# Redesigning a minibinder for a Natronorubrum cell surface glycoprotein

The target is a cell surface glycoprotein from Natronorubrum, or possibly one domain of it.

Target sequence: MGGVSRPALAQAQTEVDDDRAASASLEFAGDGVAVTDEFETESGPAVLEATHDGEGEFFVQAVSRDGGQTQSLLTQFGPFDGTTGTFIEEGTYAIYVDADGEWELHLSQPDVDEDDAETPPISVTNSGPGWLGPILFDDTTLVGGAHEGDGSFRVRVIPQDGDASDYVWDGGELVFHALGEFRGATSVHVNGIGYIDVAVDSEQVEWAIELE

Starting binder: NREARRRFDRAERRFKELRRDVKDFLRTNRDPLARFRVFSRYKYIKLLYDDIEVLFDHVREPGISEDKLRDYLDDFDDKVDKLDDLIDELRRAM

Predicted structure:
């Protein structure tokens, strides 16, 4: 899977097929604090699958090595097992990890055709951290959200193809931010293929996302 | 709610001061790991502060029930206490 070196691991990787797929797939692993080798990105979503078994800090950043903006991928305390994502600029980065335990990271960038994206209506219910997509958004798309528990509910839409200057600061378009039980709907500015990141405070917290 | 307003105004001032001090630290400190550790903790504090803003909006909702108000105020107070502690901890590390 992709031709990217991995610290402390001497293993080969990644599949590629004839259709458009994630352009690169990177795997890193460690215990505690680490800095990875450099890698290249395209502008668009960066998707992180991560595990961490420690009780303390688990902070993961893609740190720019060519004058761009550093992106925070995870800002967590305690154990984590999930998928999240953010918008990242095209550039050269290294992953910096501050962790209080053993961790594994899998980083990739999706790049799909509109034919492979789902179109509304779409309805998803799940619990814990969520990563949804690819979805085809337009200026009539209405995003509905529901949160069935305590704690924070943050929902962002990350475009596949967007002007980096619009998304680099927040990593995407914030759609919902609520604490406690919530139900609401809003329109979004993303137009084209996009992804939805759902952040909640625990794996047991249930939520729903509905697109129309 | 006057007490929540007073606590929020203080939290806002402390957060804005921290943000300025972190920007200054990042501009003047050349150690990449120190910069990373300070910025990572700042981002966590920012997430907490953003939650506090949302809670502050909730406690000011017209027609809020007494039970919901109590729950939001308890959460607000807990998060503000945590914010204060994290800000103090980060400042000592800078």
């Amino acid at each position: 899977m992709g031709g990217v070196s991995r610290p402390a691991l001497a293993q080969a990787q990644t599949e590629v097929d004839d259709d458009r797929a994630a352009s690169a797939s990177l795997e890193f692993a460690g215990d505690g604090v680490a800095v990875t080798d450099e890698f290249e990105t395209e502008s668009g979503p960066a998707v992180l699958e991560a595990t961490h078994d420690g009780e303390g800090e688990f902070f993961v950043q893609a740190v720019s090595r060519d004058g761009g903006q550093t992106q925070s991928l995870l800002t967590q305390f305690g154990p984590f097992d999930g998928t999240t994502g953010t918008f990242i600029e095209e550039g050269t980065y290294a992953i910096y990890v501050d962790a209080d335990g053993e961790w594994e990271l899998h980083l990739s960038q999706p790049d799909v055709d509109e034919d492979d994206a789902e179109t509304p209506p779409i309805s998803v219910t799940n619990s814990g951290p969520g990563w949804l997509g690819p979805i085809l958004f337009d200026d009539t798309t209405l995003v509905g959200g529901a949160h069935e528990g305590d704690g924070s509910f943050r929902v962002r839409v990350i475009p596949q193809d967007g002007d980096a200057s619009d998304y680099v600061w927040d990593g995407g378009e914030l759609v919902f931010h609520a604490l406690g039980e919530f139900r609401g709907a809003t329109s979004v500015h993303v137009n084209g293929i996009g992804y939805i990141d759902v952040a909640v405070d625990s794996e047991q917290v249930e939520w729903a996302i509905e697109l129309e | 709610n006057r007490e929540a307003r007073r606590r929020f105004d203080r939290a806002e001032r402390r957060f804005k001061e921290l943000r300025r001090d972190v920007k200054d630290f990042l501009r003047t400190n050349r150690d990449p790991l120190a910069r990373f550790r300070v910025f990572s903790r700042y981002k966590y504090i920012k997430l907490l502060y953003d939650d506090i803003e949302v809670l502050f909006d909730h406690v000011r909702e017209p027609g809020i029930s007494e039970d919901k108000l109590r729950d939001y105020l308890d959460d607000f107070d807990d998060k503000v206490d945590k914010l204060d502690d994290l800000i103090d901890e980060l400042r000592r590390a800078m």

The structures here are computed, and every conclusion about binding is a prediction, not a measurement.

## 1. What does L33E/R92K do to the starting binder?

Prediction: The pair is expected to be advantageous and becomes the incumbent, the best design so far. On binder helix 2, L33 only grazes target Y96, whereas E33 forms a salt bridge with target R6. Position 92, on helix 3, makes no lasting contact with either side chain. The new charge pairing may help, but neither replacement is tested alone.

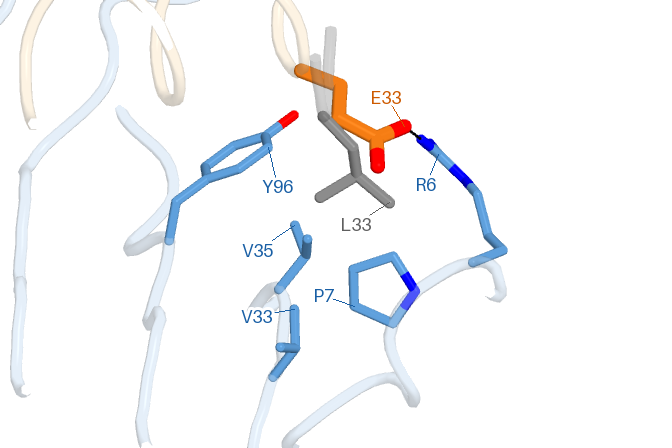
L33E near target R6 and Y96, with the old side chain gray, the new one orange and target residues blue. Throughout, dashed lines are the polar contacts of just the one model drawn; the description keeps to bonds found in a majority of the models.

## 2. How does R27D/Y44V fare?

Prediction: This design is expected to bind more tightly, and both replacements carry forward. On helix 2, the smaller V44 keeps the tyrosine's hydrophobic contacts with target F59 and F77 but gives up T75. Binder F39 gains target S72, and binder S40 hydrogen-bonds to target Q61, so the helix may settle better. D27, on helix 1, merely brushes target Q69; the credit cannot be divided.

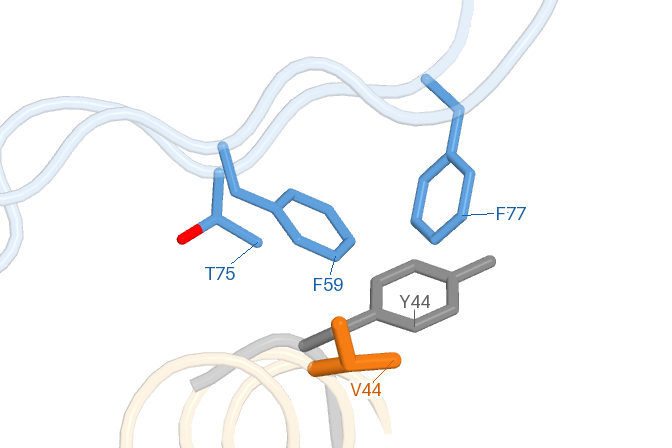
Y44V beside target F59, T75 and F77.

## 3. What happens with R35Q?

Prediction: A stronger binder is expected, and it becomes the incumbent. On helix 2, R35 hydrogen-bonds to the backbone of target G68; Q35 instead rests against target V63 and hydrogen-bonds to T70. Binder R30, P32 and F36 gain contacts with target G67, R65 and F59, respectively, although the S40 hydrogen bond goes. The shorter, neutral side chain seems to fit more snugly beside this target loop.

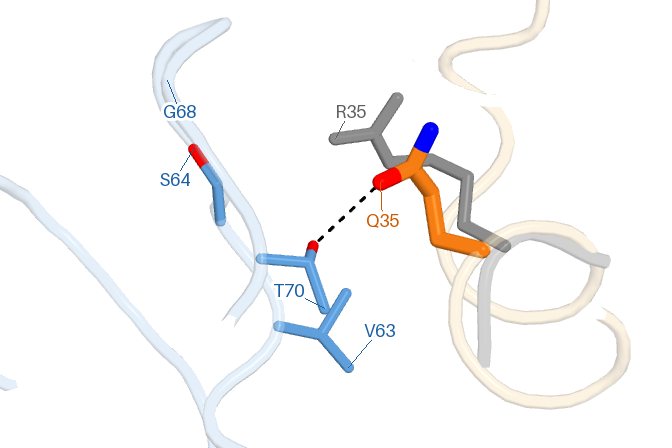
R35Q with target V63, G68 and T70.

## 4. Does E33N change anything?

Prediction: The replacement is predicted to be tolerated, and the incumbent stays. By now binder E33 has lost its salt bridge and only skims target V35 and Y96; N33 skims Y96. A negative charge appears unnecessary here.

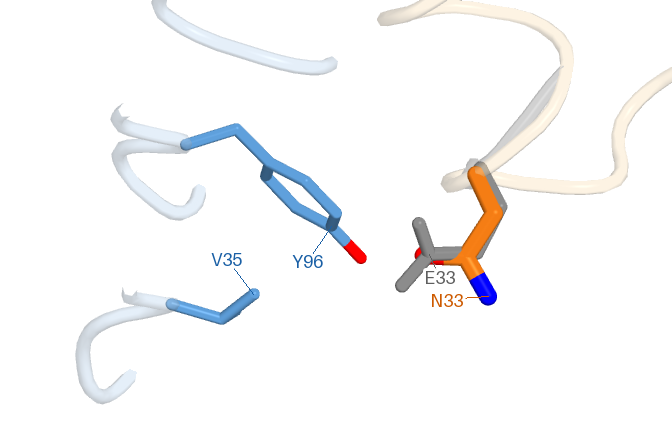
E33N near target V35 and Y96.

## 5. What is the effect of K43N?

Prediction: Binding is expected to be about the same, so K43 stays. This helix 2 lysine lies against target S72 and T75 and hydrogen-bonds to the backbone of W169. Asparagine keeps only T75, while binder S40 regains its bond to target Q61. The lysine's reach seems dispensable, or its loss is offset.

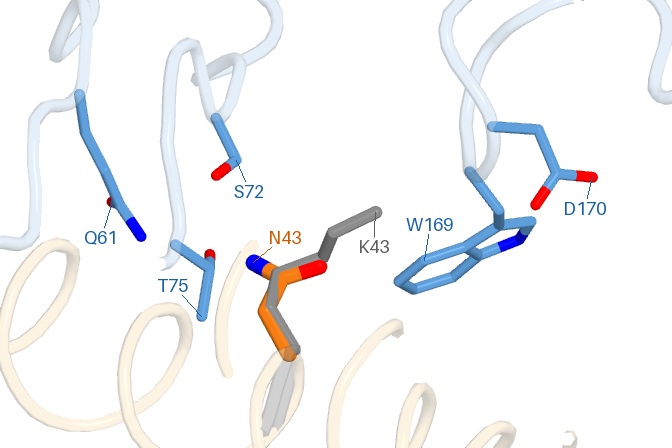
K43N among target S72, T75 and W169.

## 6. Where does R30F/F36Y lead?

Prediction: The design is expected to bind more weakly and is dropped. In the binder loop before helix 2, F30 still touches target G67 but cannot make arginine's hydrogen bond to the G68 backbone. Binder F36 lies across target strand residues F59, Q61, V63, Y96, V97 and D98; tyrosine loses F59 and V97. The missing bond, the added hydroxyl or both could be responsible.

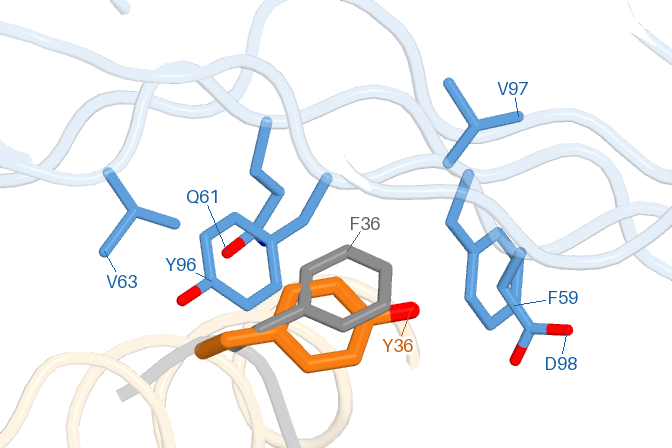
F36Y against target F59, Q61, V63 and Y96 through D98.

## 7. What comes of Q35N/H58I?

Prediction: A weaker binder is expected, and the incumbent stands. Binder N35, a carbon shorter than glutamine, loses both target V63 and T70, and binder R30 and P32 lose packing against the nearby target loop. Position 58 on helix 2 only grazes target L179 either way. Lost reach at 35 is the likelier cause, though it is not isolated.

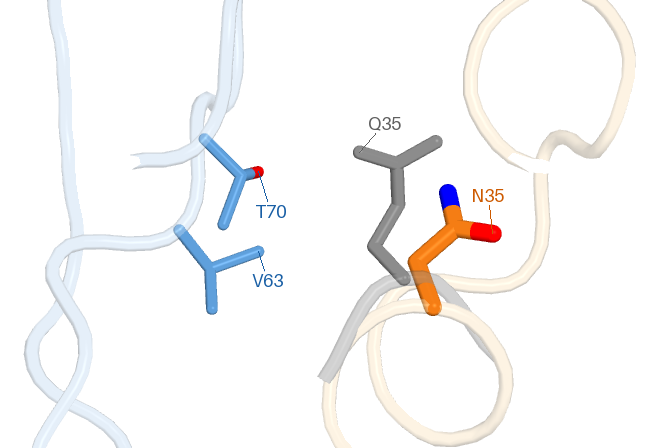
Q35N near target V63 and T70.

## 8. How does the binder respond to D50E/S65G?

Prediction: The pair is predicted to be tolerated, without displacing the incumbent. On helix 2, E50 preserves aspartate's salt bridge with target R154, suggesting that either length serves. Binder loop position 65 has no stable target contact before or after.

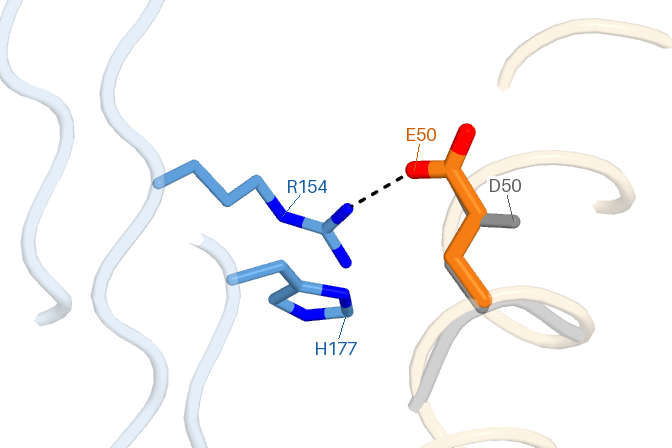
D50E beside target R154 and H177.

## 9. What about R19N/D50E?

Prediction: Little change in binding is expected, and neither replacement is kept. E50 again pairs with target R154. On helix 1, R19 lies against target W169, which N19 hardly reaches. Binder L26 picks up contact with that tryptophan, perhaps compensating.

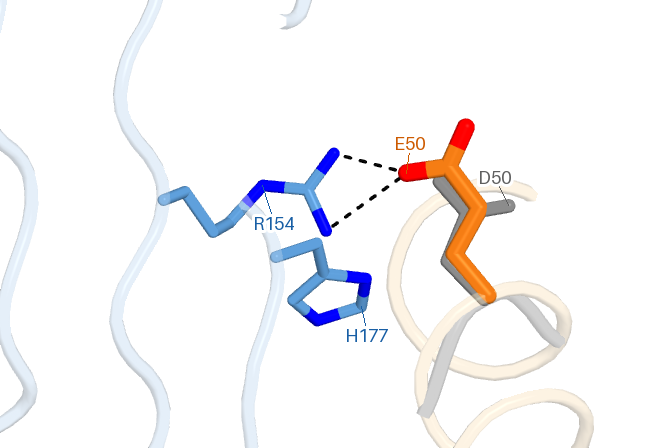
D50E with target R154 and H177.

## 10. What follows from P32W/E33F?

Prediction: The pair is predicted to be damaging and is set aside. Binder P32, early in helix 2, nestles against target R65 and Y96, but neither new aromatic residue holds a target contact. The pose shifts, and binder R19 and K23 leave target W169. The bulky rings may not fit the original arrangement.

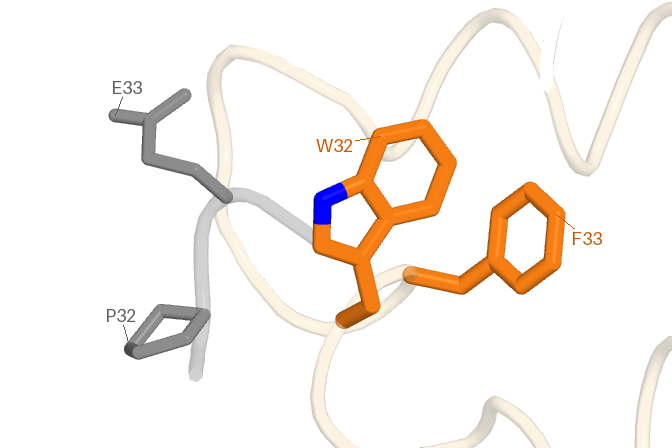
P32W/E33F, with the old binder laid onto the new pose and no target residue close enough to draw.

## 11. How does Y42M/K43H turn out?

Prediction: This design is expected to bind far more weakly and is discarded. On helix 2, Y42 packs against target W169, while M42 makes no lasting contact. H43 keeps only target S72, and binder K23 and F39 also lose W169. Since K43N was tolerated, suspicion falls on losing the ring at 42, though histidine may contribute.

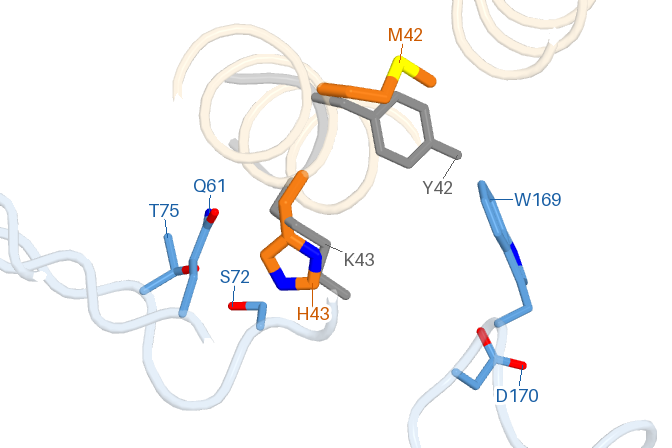
Y42M/K43H near target S72, T75 and W169.

## 12. What does K23V do?

Prediction: Weaker binding is expected, so K23 remains. Valine at this helix 1 position still touches target W169, but binder R19 loses that contact and binder F36 loses target F59. Lysine's long, flexible chain may suit the tryptophan better than a short, branched one.

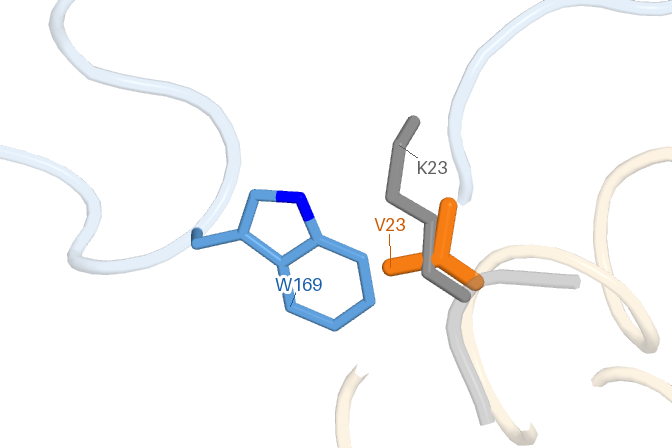
K23V beside target W169.

## 13. What is the result of Q35E/Y42Q?

Prediction: A much weaker binder is expected, leaving the incumbent in place. Binder E35 retains the hydrogen bond to target T70 but no longer packs against V63. Binder Q42 loses target W169, as does K23, although K46 gains it. This again suggests that the ring at 42 matters, but the new charge at 35 may share the blame.

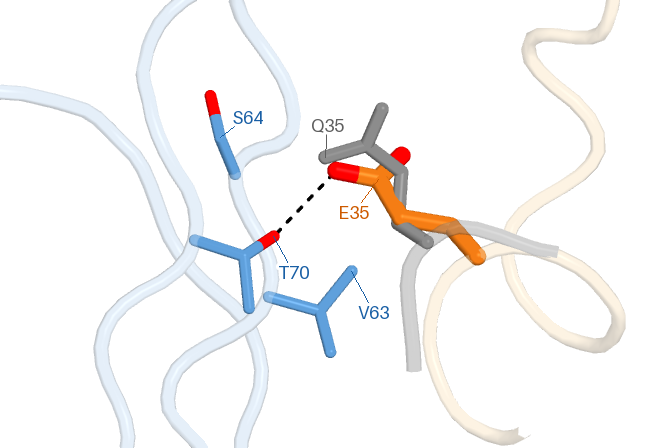
Q35E with target V63, S64 and T70.

## 14. How does P32Y/F39W compare?

Prediction: The pair is predicted to be severely damaging and is not kept. Binder Y32 retains target R65 and Y96 and adds V63. On helix 2, F39 sits among target Q61, T70, Q71, S72 and W169; tryptophan gains a hydrogen bond to the T70 backbone but loses Q71 and S72. Binder R30, Q35 and F36 also lose contacts, so either larger ring may be crowding its neighbours.

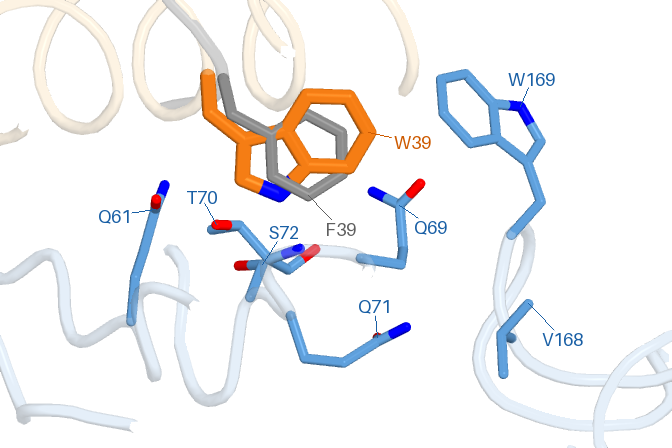
F39W among target Q61, T70, Q71, S72 and W169.

## 15. What happens with K23I/D50N?

Prediction: Far weaker binding is expected, and the incumbent holds. The binder takes a different pose, with I23 against target T140 and L142 instead of W169. Neutral N50 loses the salt bridge to target R154. Either replacement could unsettle the interface, especially as a branched residue at 23 has already fared poorly alone.

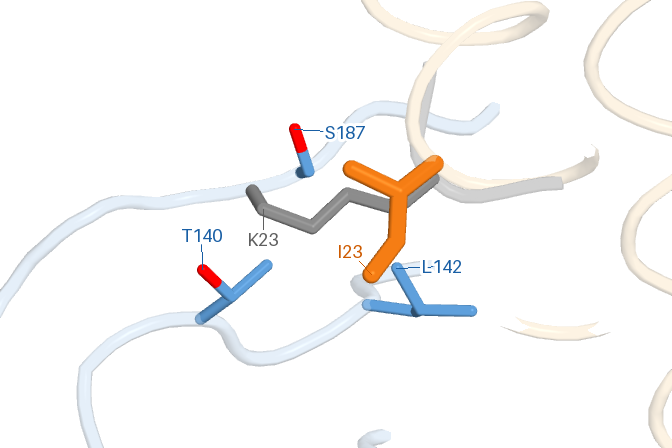
K23I near target T140 and L142, with the old binder laid onto the new pose.

## 16. What is the effect of F39Q?

Prediction: The replacement is predicted to be strongly damaging, so F39 stays. Glutamine keeps target Q61 and T70 and hydrogen-bonds to the T70 backbone, but loses Q71, S72 and W169. Binder K43 loses its bond to target W169, and binder K46 its salt bridge with target D170. Phenylalanine appears to fill the space between the target's strands and its W169 loop in a way a hydrogen bond cannot replace.

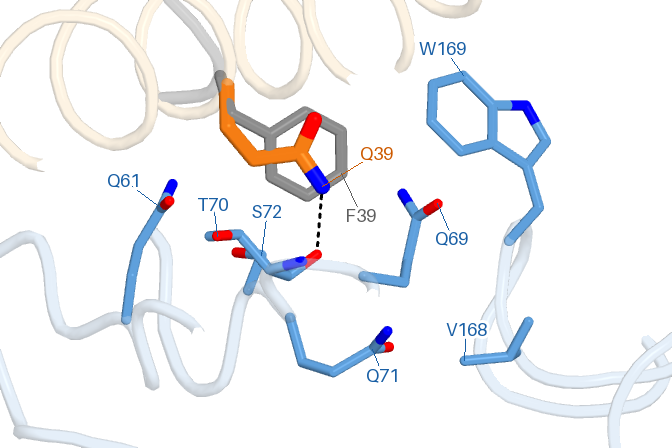
F39Q among target Q61, T70, Q71, S72 and W169.

## What this target wants from a binder

The best design comes from trial 3 and carries R27D/L33E/R35Q/Y44V/R92K. It is predicted to bind far more tightly than the start, with a confidently modelled interface.

Final binder: NREARRRFDRAERRFKELRRDVKDFLDTNRDPEAQFRVFSRYKVIKLLYDDIEVLFDHVREPGISEDKLRDYLDDFDDKVDKLDDLIDELRKAM

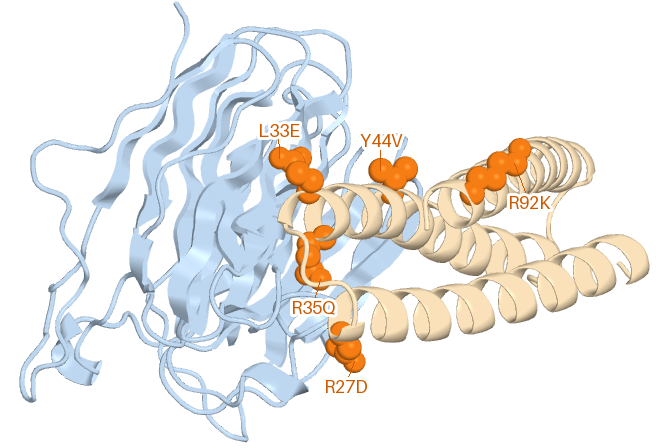
The final complex, target pale blue and binder pale orange, with side chains that differ from the start as orange spheres.

The predictions favor binder helix 2 lying along the target's strands, with F36 and compact V44 against target F59, and Q35 reaching target V63 and T70. Around target W169, they favor binder F39, Y42 and the long chain of K23. They also favor keeping binder R30 and P32 beside the target loop holding R65 and G67.

Farther along, the favored designs pair aspartate or glutamate at binder position 50 with target R154. Binder L47, D51, V54 and L55 cover the patch around target R154, H177 and L179, but were never varied. Binder positions 19, 33 and 43 each tolerate asparagine.

The clearest replacements to avoid, according to the predictions, are F39Q and K23V, each tested alone. Evidence from paired replacements also argues against large rings at binder position 32, tyrosine at 36, tryptophan at 39, asparagine or glutamate at 35, and removing the ring at 42 or the charge at 50.